Designing a nanobody against a DUF3108 domain-containing protein

The target is a DUF3108 domain-containing protein from Hyphomicrobiales: MKKLIALTLLAAGLAGPVSAEPMNGKELSGFMSSNGKSMRFSAGSVASFSGGKVTMKHQGSAALTGTYSVSSKGVVTMKLSDGSQHAFRVEKEKKSGSYPYELTYTKGPYRGRSFTFK

The starting nanobody, numbered sequentially along its chain, is: QVQLVESGGGSVQAGGSLRLSCAASGSTISTYDMAWFRQAPGKGREGVAVILSGPYYADAVKGRFTISQDNAKNTLYLQMNSLKPEDTAMYYCAAAPKDRPFFSPFRPSSYAYWGQGTQVTVSS

Folding the sequences together gives this model.
């Protein structure tokens, strides 16, 4: 009757952070609430976040508006005025460069695709 | 810059099949999100199918249409089966660079490059 050993400690092994991780929920909430935080992407698109509202502008297109929230697991979920939905995490790149942040989609048709921004 | 030329349109009776092709030149289509749109007379362009992490379809064509891409031939395809009169439209190939975040794949305004279109007519 050793079944409880499988319990394992389960959880115990998660105590320390892993190097080069996406932001956790607290870090990401702080990042997103930095007073109108703007994400400027390498292809020239700009997204601005403030107070649960987002404005998104691609070059040559009309701006989109929408809402966002940040989960305790470190995921931004947002819905834009065109009906699209997006879920992503954010990390700071270790290497110096013009675009030190990276978002990576966590679900949907773009899952796993990444974009760098500043 | 990518240039797109559609072919394979035509007239067919309801229940029939057609295969559309979109030949790309000037750039490798693997660096783009590729889609088919259509426009019926007097209506706006609407999304039909797009290739992202896999194929995605408008509800009206699910189970009947299949989008595919041959990167070696730099060509996008749309296999259209069980065609209906309401599928009658000008069909367009469209491309958008993959480096745009928060992309809305079924909106025409998301796409930067367009073909001239190929007509599909489905008679009763």
């Amino acid at each position: 009757m050793k079944k409880l050993i499988a319990l394992t400690l389960l959880a115990a092994g998660l105590a320390g952070p892993v190097s080069a991780e996406p932001m956790n929920g607290k870090e990401l909430s702080g990042f997103m609430s930095s007073n109108g935080k703007s994400m400027r992407f390498s292809a020239g698109s700009v997204a601005s976040f403030s107070g649960g509202k987002v404005t998104m502008k691609h070059q040559g297109s009309a701006a989109l508006t929408g809402t966002y929230s940040v989960s305790s697991k470190g995921v931004v979920t947002m819905k834009l005025s065109d009906g699209s939905q997006h879920a992503f995490r954010v990390e700071k790149e270790k290497k110096s460069g013009s675009y030190p942040y990276e978002l990576t989609y966590t679900k949907g048709p773009y899952r796993g695709r990444s974009f760098t921004f500043k | 810059q990518v240039q797109l030329v559609e072919s394979g349109g035509g007239s067919v009776q309801a229940g029939g099949s057609l295969r559309l092709s979109c030949a790309a030149s000037g750039s490798t289509i693997s660096t783009y999100d590729m889609a088919w749109f259509r426009q019926a007379p007097g209506k706006g362009r609407e999304g039909v199918a797009v290739i992202l992490s896999g194929p995605y379809y408008a509800d009206a064509v699910k189970g009947r249409f299949t989008i595919s891409q041959d990167n070696a031939k730099n060509t996008l395809y749309l296999q259209m089966n069980s065609l209906k009169p309401e599928d009658t439209a000008m069909y367009y190939c469209a491309a958008a660079p993959k480096d745009r975040p928060f992309f809305s794949p079924f909106r025409p305004s998301s796409y930067a490059y367009w073909g001239q279109g190929t007509q599909v007519t489905v008679s009763s």

Every structure and outcome that follows is a computed prediction, plausible but never measured.

We begin with S53→Y and K98→D. In the binder's CDR2 loop, S53 hydrogen-bonds to the backbone of target P109, while K98 in CDR3 grazes target R113 and F115. What verdict describes the predicted effect on binding?

Decline. Y53 rests against target R113 and D98 makes a backbone hydrogen bond with it, but the bond to P109 is gone. That loss may outweigh the gains. The starting design remains the parent sequence, on which the next mutations are made.

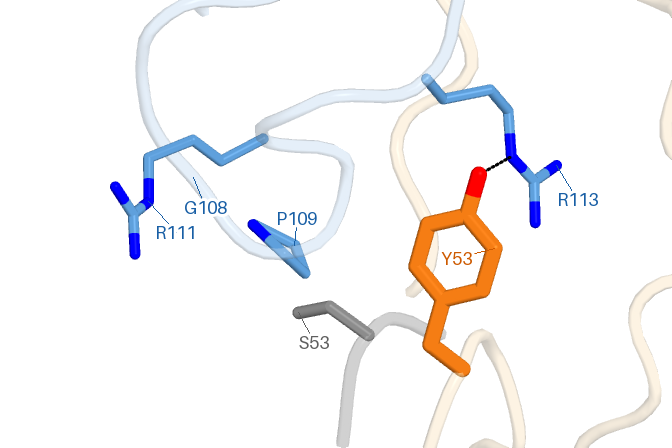
S53→Y beside target G108, P109, R111 and R113, with the old side chain gray, the new one orange and the target's residues blue. Only one of the repeated predictions is pictured each time, with dashes for its possible hydrogen bonds; the text counts only contacts that most of the models share.

Now take L52→I and S53→E. Binder L52 lies against target P109 and Y110, next to the serine's hydrogen bond. Does predicted binding go up, go down or stay flat?

Up, by a lot. I52 keeps the same partners. E53 bonds backbone to backbone with target P109, leans on Y110 and R113, and forms a salt bridge with that arginine. A longer polar side chain probably suits this site, though the isoleucine may share the credit. Both mutations enter the parent sequence.

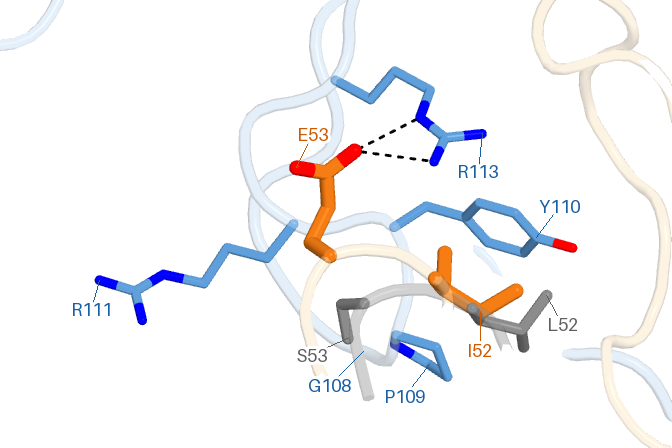
L52→I and S53→E with target P109, Y110, R111 and R113.

Binder Y56 sits against target P109, and K98 now presses on target R113 despite their like charges. Are Y56→V and K98→Y predicted to do anything to binding at all?

Yes, they weaken it greatly in the model. Y98 removes the charge conflict and makes a backbone hydrogen bond with target R113, but V56 hardly reaches P109, and binder E53 and P105 lose contacts with that proline too. Uncovering it seems the likely cost. We keep the parent sequence.

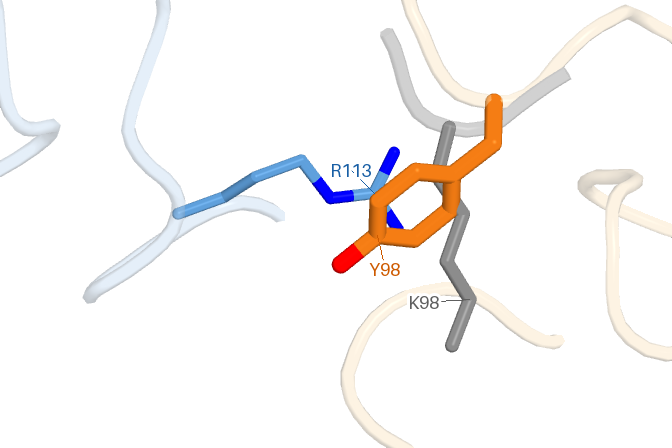
K98→Y next to target R113.

Consider D99→E and P105→I in CDR3. D99 only brushes target A43 and F115, whereas P105 rests on target P109 and Y110. What is the expected consequence for binding?

Decline, and a steep one. The binder shifts: E99 settles against target A43, I105 makes only glancing contacts, and binder F102 leaves target M78, H86 and F88. Proline restricts the backbone, so it may have been holding F102 in its largely hydrophobic pocket. Neither mutation is kept.

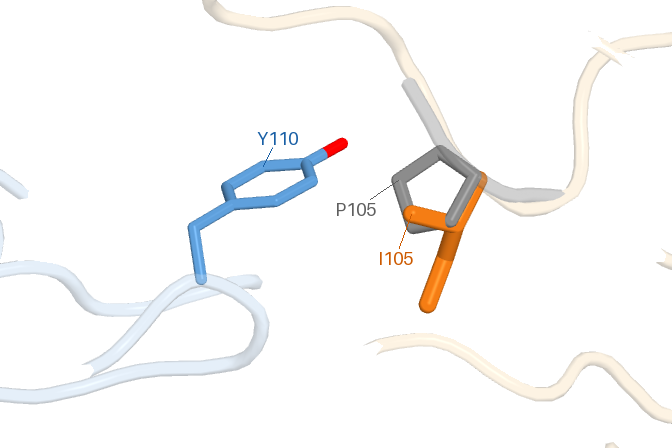
P105→I near target Y110, with the old binder laid onto the new pose.

Next come I52→M and R107→H. I52 touches target P109 and Y110, and R107 lies along target D82, hydrogen-bonding to its backbone. Is modelled binding up, down or flat?

Far down. M52 retains both partners, but binder E53 no longer packs against target R113, and H107 scarcely meets D82. Histidine is shorter than arginine and mostly uncharged, so it is plausibly a poor substitute beside an aspartate. The parent sequence stands.

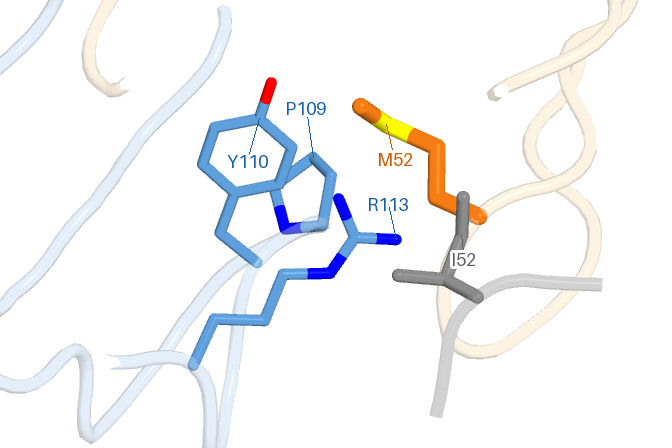
I52→M among target P109, Y110 and R113.

Binder E53 has its salt bridge to target R113 and its contacts with P109 and Y110, while binder F103 leans on target H58. Do E53→Q and F103→N make any difference to predicted binding?

Yes, they strengthen it in the model. Q53 gives up the salt bridge and hydrogen-bonds to the backbones of target P109 and R111. N103 touches the target only lightly, and binder R100 now lies against H58. Apparently neither the charge at 53 nor the ring at 103 is essential, although we cannot tell which mutation brings the gain. This variant becomes the parent sequence.

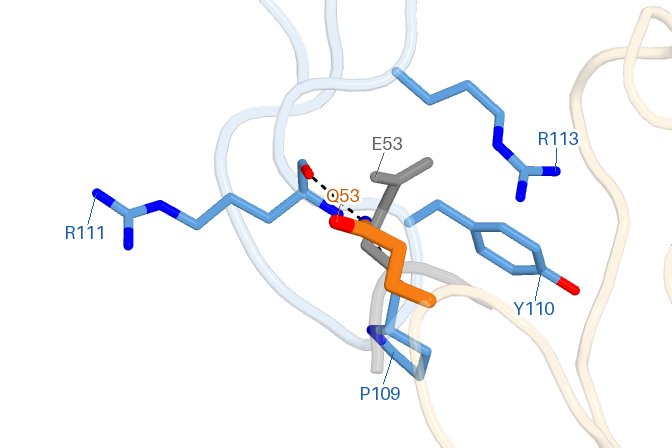
E53→Q with target P109, Y110, R111 and R113.

Try D99→Y with R107→E. D99 still skims target A43 and F115, and R107 bonds to the backbone of target D82 while touching G83. Which verdict fits the predicted change in binding?

Decline, a large one. Y99 meets target A43, and E107 touches target L64 and hydrogen-bonds to S81 and the D82 backbone. Yet binder Q53 loses its bond to target P109, and binder F102 parts from H86. Those losses, or placing an acid beside D82, could be responsible. Both mutations are dropped.

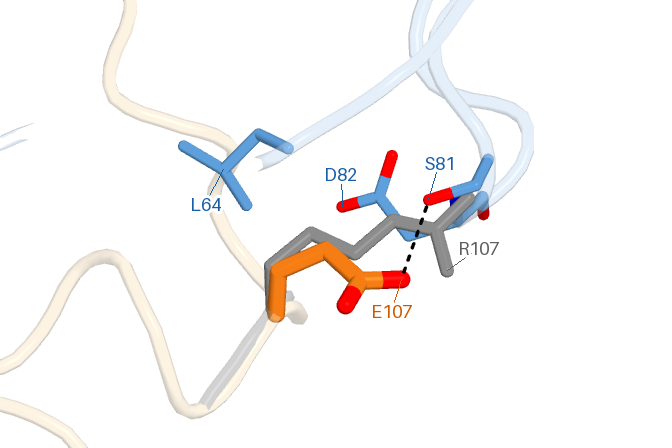
R107→E near target L64, S81 and D82, with the old binder laid onto the new pose.

What about D33→L and P105→I? D33, in CDR1, forms a salt bridge with target R113, and P105 covers target P109 and Y110. Should we expect binding to rise, fall or hold level?

It is predicted to fall sharply. The model finds no reliable placement for this binder, so there are no new contacts to read. Leucine cannot form the salt bridge, but I105 has already appeared in a poor variant, and either could be at fault. The parent sequence is unchanged.

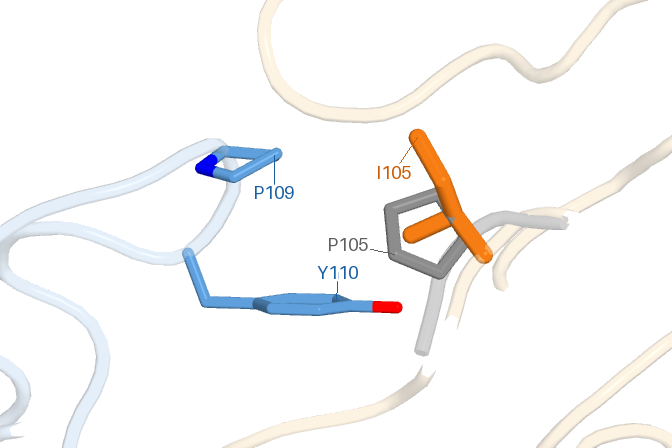
P105→I beside target P109 and Y110, with the variant laid onto the earlier design's pose.

Binder Y56 touches target P109, and binder P101 nestles against target F41, S45 and F115. Would Y56→H and P101→F alter computed binding at all?

Yes, the prediction is much weaker. H56 still meets P109. F101 reaches target M56, L103 and Y105, while binder F102 loses target F41, M78 and H86. The two neighbouring phenylalanines appear to compete for one pocket. Neither mutation goes forward.

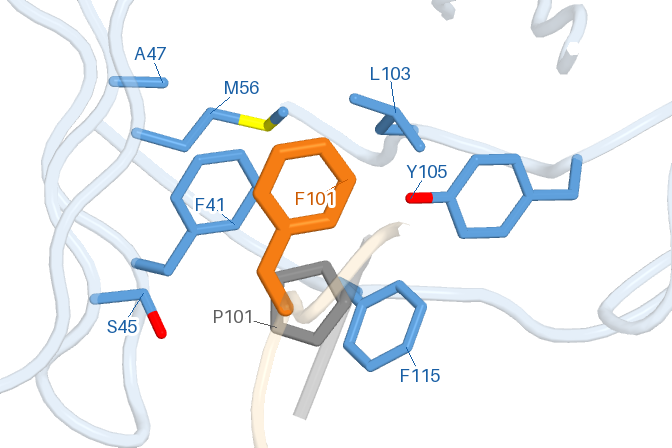
P101→F among target F41, M56, L103, Y105 and F115.

This round pairs Q53→K with R100→N. Q53 bonds to the target backbone at P109 and R111, and R100 rests on target H58. How would you sum up the predicted binding change?

Decline, by a wide margin. N100 stays against H58, but K53 loses both hydrogen bonds and brings a positive charge close to target R111. Repulsion from this arginine-rich stretch is a reasonable suspect. We stay with the parent sequence.

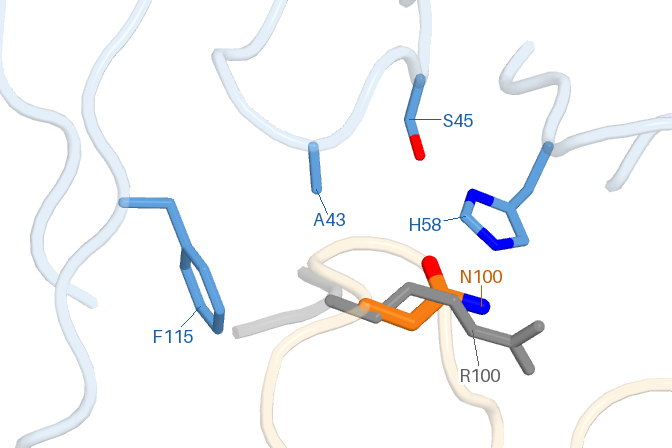
R100→N with target A43, S45, H58 and F115.

Suppose we make I52→Y and Y56→W. Both original residues lie against target P109, and I52 also meets Y110. Up, down or flat for predicted binding?

Down, a long way. The larger rings keep the same partners, and binder N103 even gains a contact with target Y110. The contacts do not explain this result. The variant is set aside.

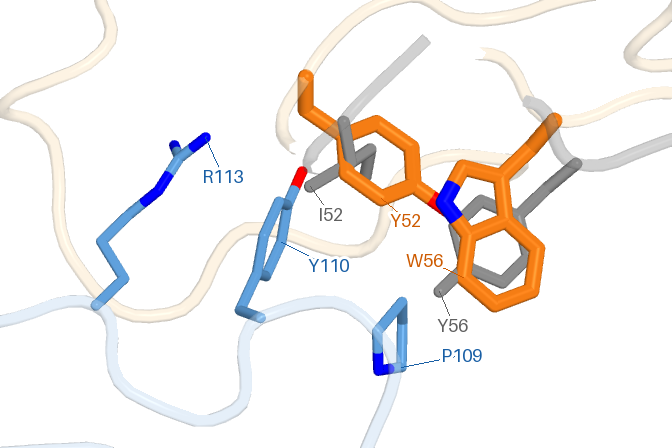
I52→Y and Y56→W beside target P109, Y110 and R113.

Return to CDR3, where D99 is just within reach of target A43 and F115, and P101 fits against target F41, S45 and F115. Do D99→M and P101→I have any predicted effect on binding?

Yes, they are expected to weaken it severely, and no trustworthy arrangement of the complex emerges. Both replacements of P101 have now accompanied large losses, which suggests that its compact, rigid ring matters, though neither came alone. The parent sequence carries on.

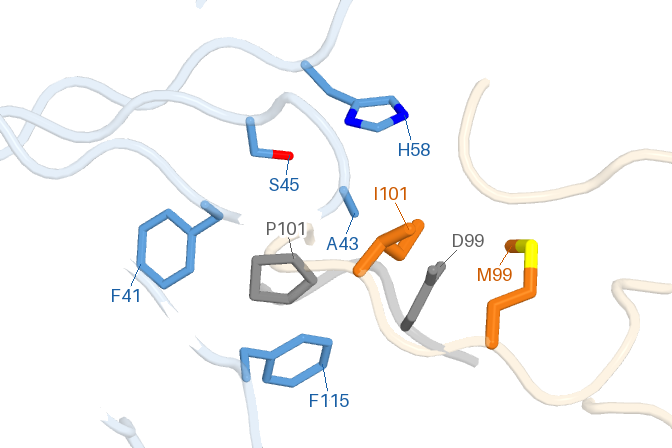
D99→M and P101→I with target F41, A43, S45, H58 and F115.

Now we have K98→A and D99→Y. K98 lies against target R113, and D99 has its faint contacts with target A43 and F115. What is your forecast for binding?

Decline, and the predicted drop is large. Again the binder cannot be placed with confidence. Every variant that replaces D99 has fared badly despite how little it touches, so it may help shape the loop, but a second mutation always clouds the reading. We discard this pair.

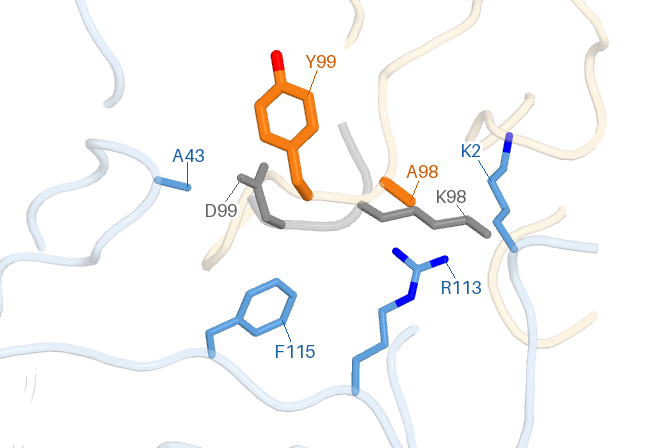
K98→A and D99→Y with target K2, A43, R113 and F115.

Take I52→A together with R107→K. I52 covers target P109 and Y110, while R107 holds the backbone of target D82 and touches G83. Does computed binding move up, move down or remain flat?

Down. A52 keeps both partners, and K107 lies along target D82, G83 and S84 without the hydrogen bond. Binder Q53 also loses its bond to target P109. Positive charge alone may not replace arginine's hydrogen bonding, and alanine may support CDR2 less well. The parent sequence is retained.

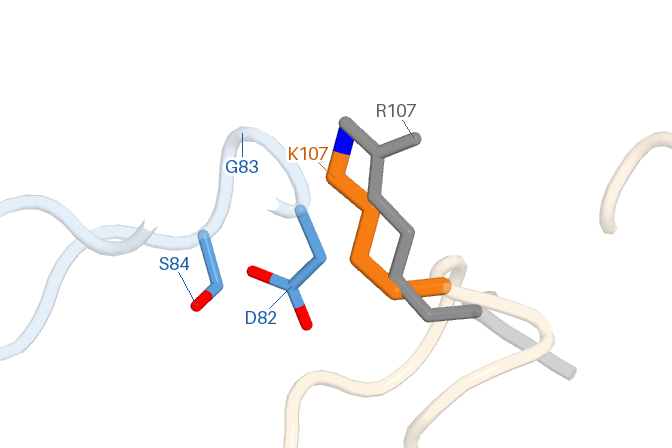
R107→K beside target D82, G83 and S84.

Binder I52 sits on target P109 and Y110, and binder S104 just grazes target S84 and Y110. Does the model see any change in binding from I52→V and S104→I?

Yes, it predicts a major weakening. V52 holds the same contacts, and I104 finds new ones on target L64, L80 and D82, but binder F102 comes away from target M78, H86 and F88. The added bulk at 104 probably draws the loop out of position. Neither mutation is adopted.

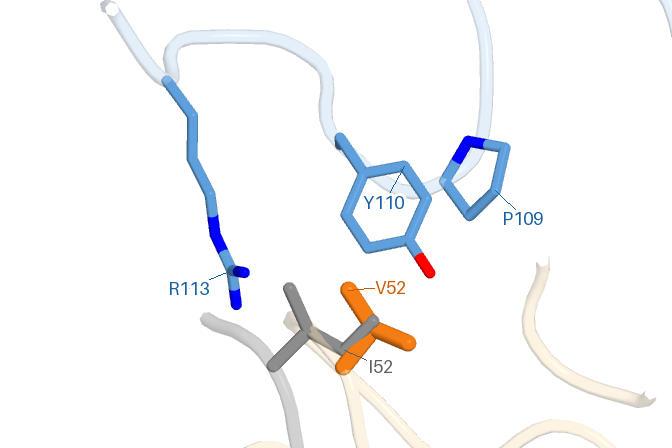
I52→V with target P109, Y110 and R113.

The best design therefore comes from the sixth round. It differs from the start by L52→I, S53→Q and F103→N, has a confidently modelled interface, and is predicted to bind far better: QVQLVESGGGSVQAGGSLRLSCAASGSTISTYDMAWFRQAPGKGREGVAVIIQGPYYADAVKGRFTISQDNAKNTLYLQMNSLKPEDTAMYYCAAAPKDRPFNSPFRPSSYAYWGQGTQVTVSS

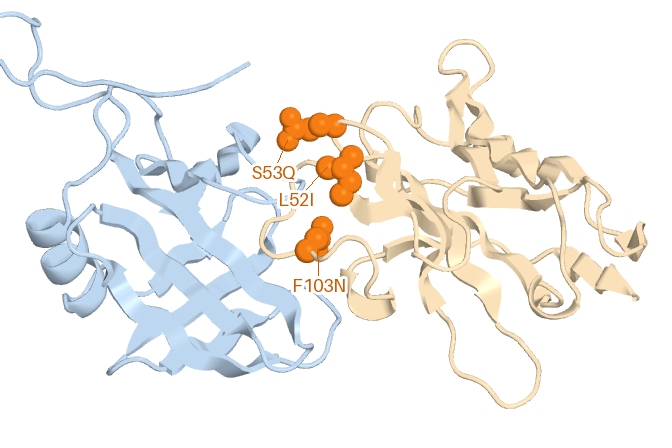
The whole final complex, with the target pale blue, the binder pale orange and the side chains that differ from the start as orange spheres.

So what does this target want from a binder? The predictions favor an aromatic anchor, binder F102, seated among target F41, M56, M78, H86, F88 and L103, with a backbone hydrogen bond to target Y105. F102 is never mutated, so its importance is inferred, but every variant that pulls it away from H86 does much worse. Around it, the favored binder has prolines at 101 and 105, small polar residues at 103 and 104, and K98, D99 and R100 left as they are.

Facing the target's stretch from P109 to R113, the predictions favor isoleucine at binder position 52, tyrosine at 56, a hydrogen-bonding glutamine or glutamate at 53, and an aspartate at 33 paired with R113. At binder position 107 they favor an arginine that reaches the backbone of target D82.

They disfavor a positive charge at binder position 53, extra bulk at 101 or 104, and the loss of either proline. All the mutations come in pairs, so each of these preferences is an inference. Above all, the predictions argue against gaining new contacts at the price of unseating F102.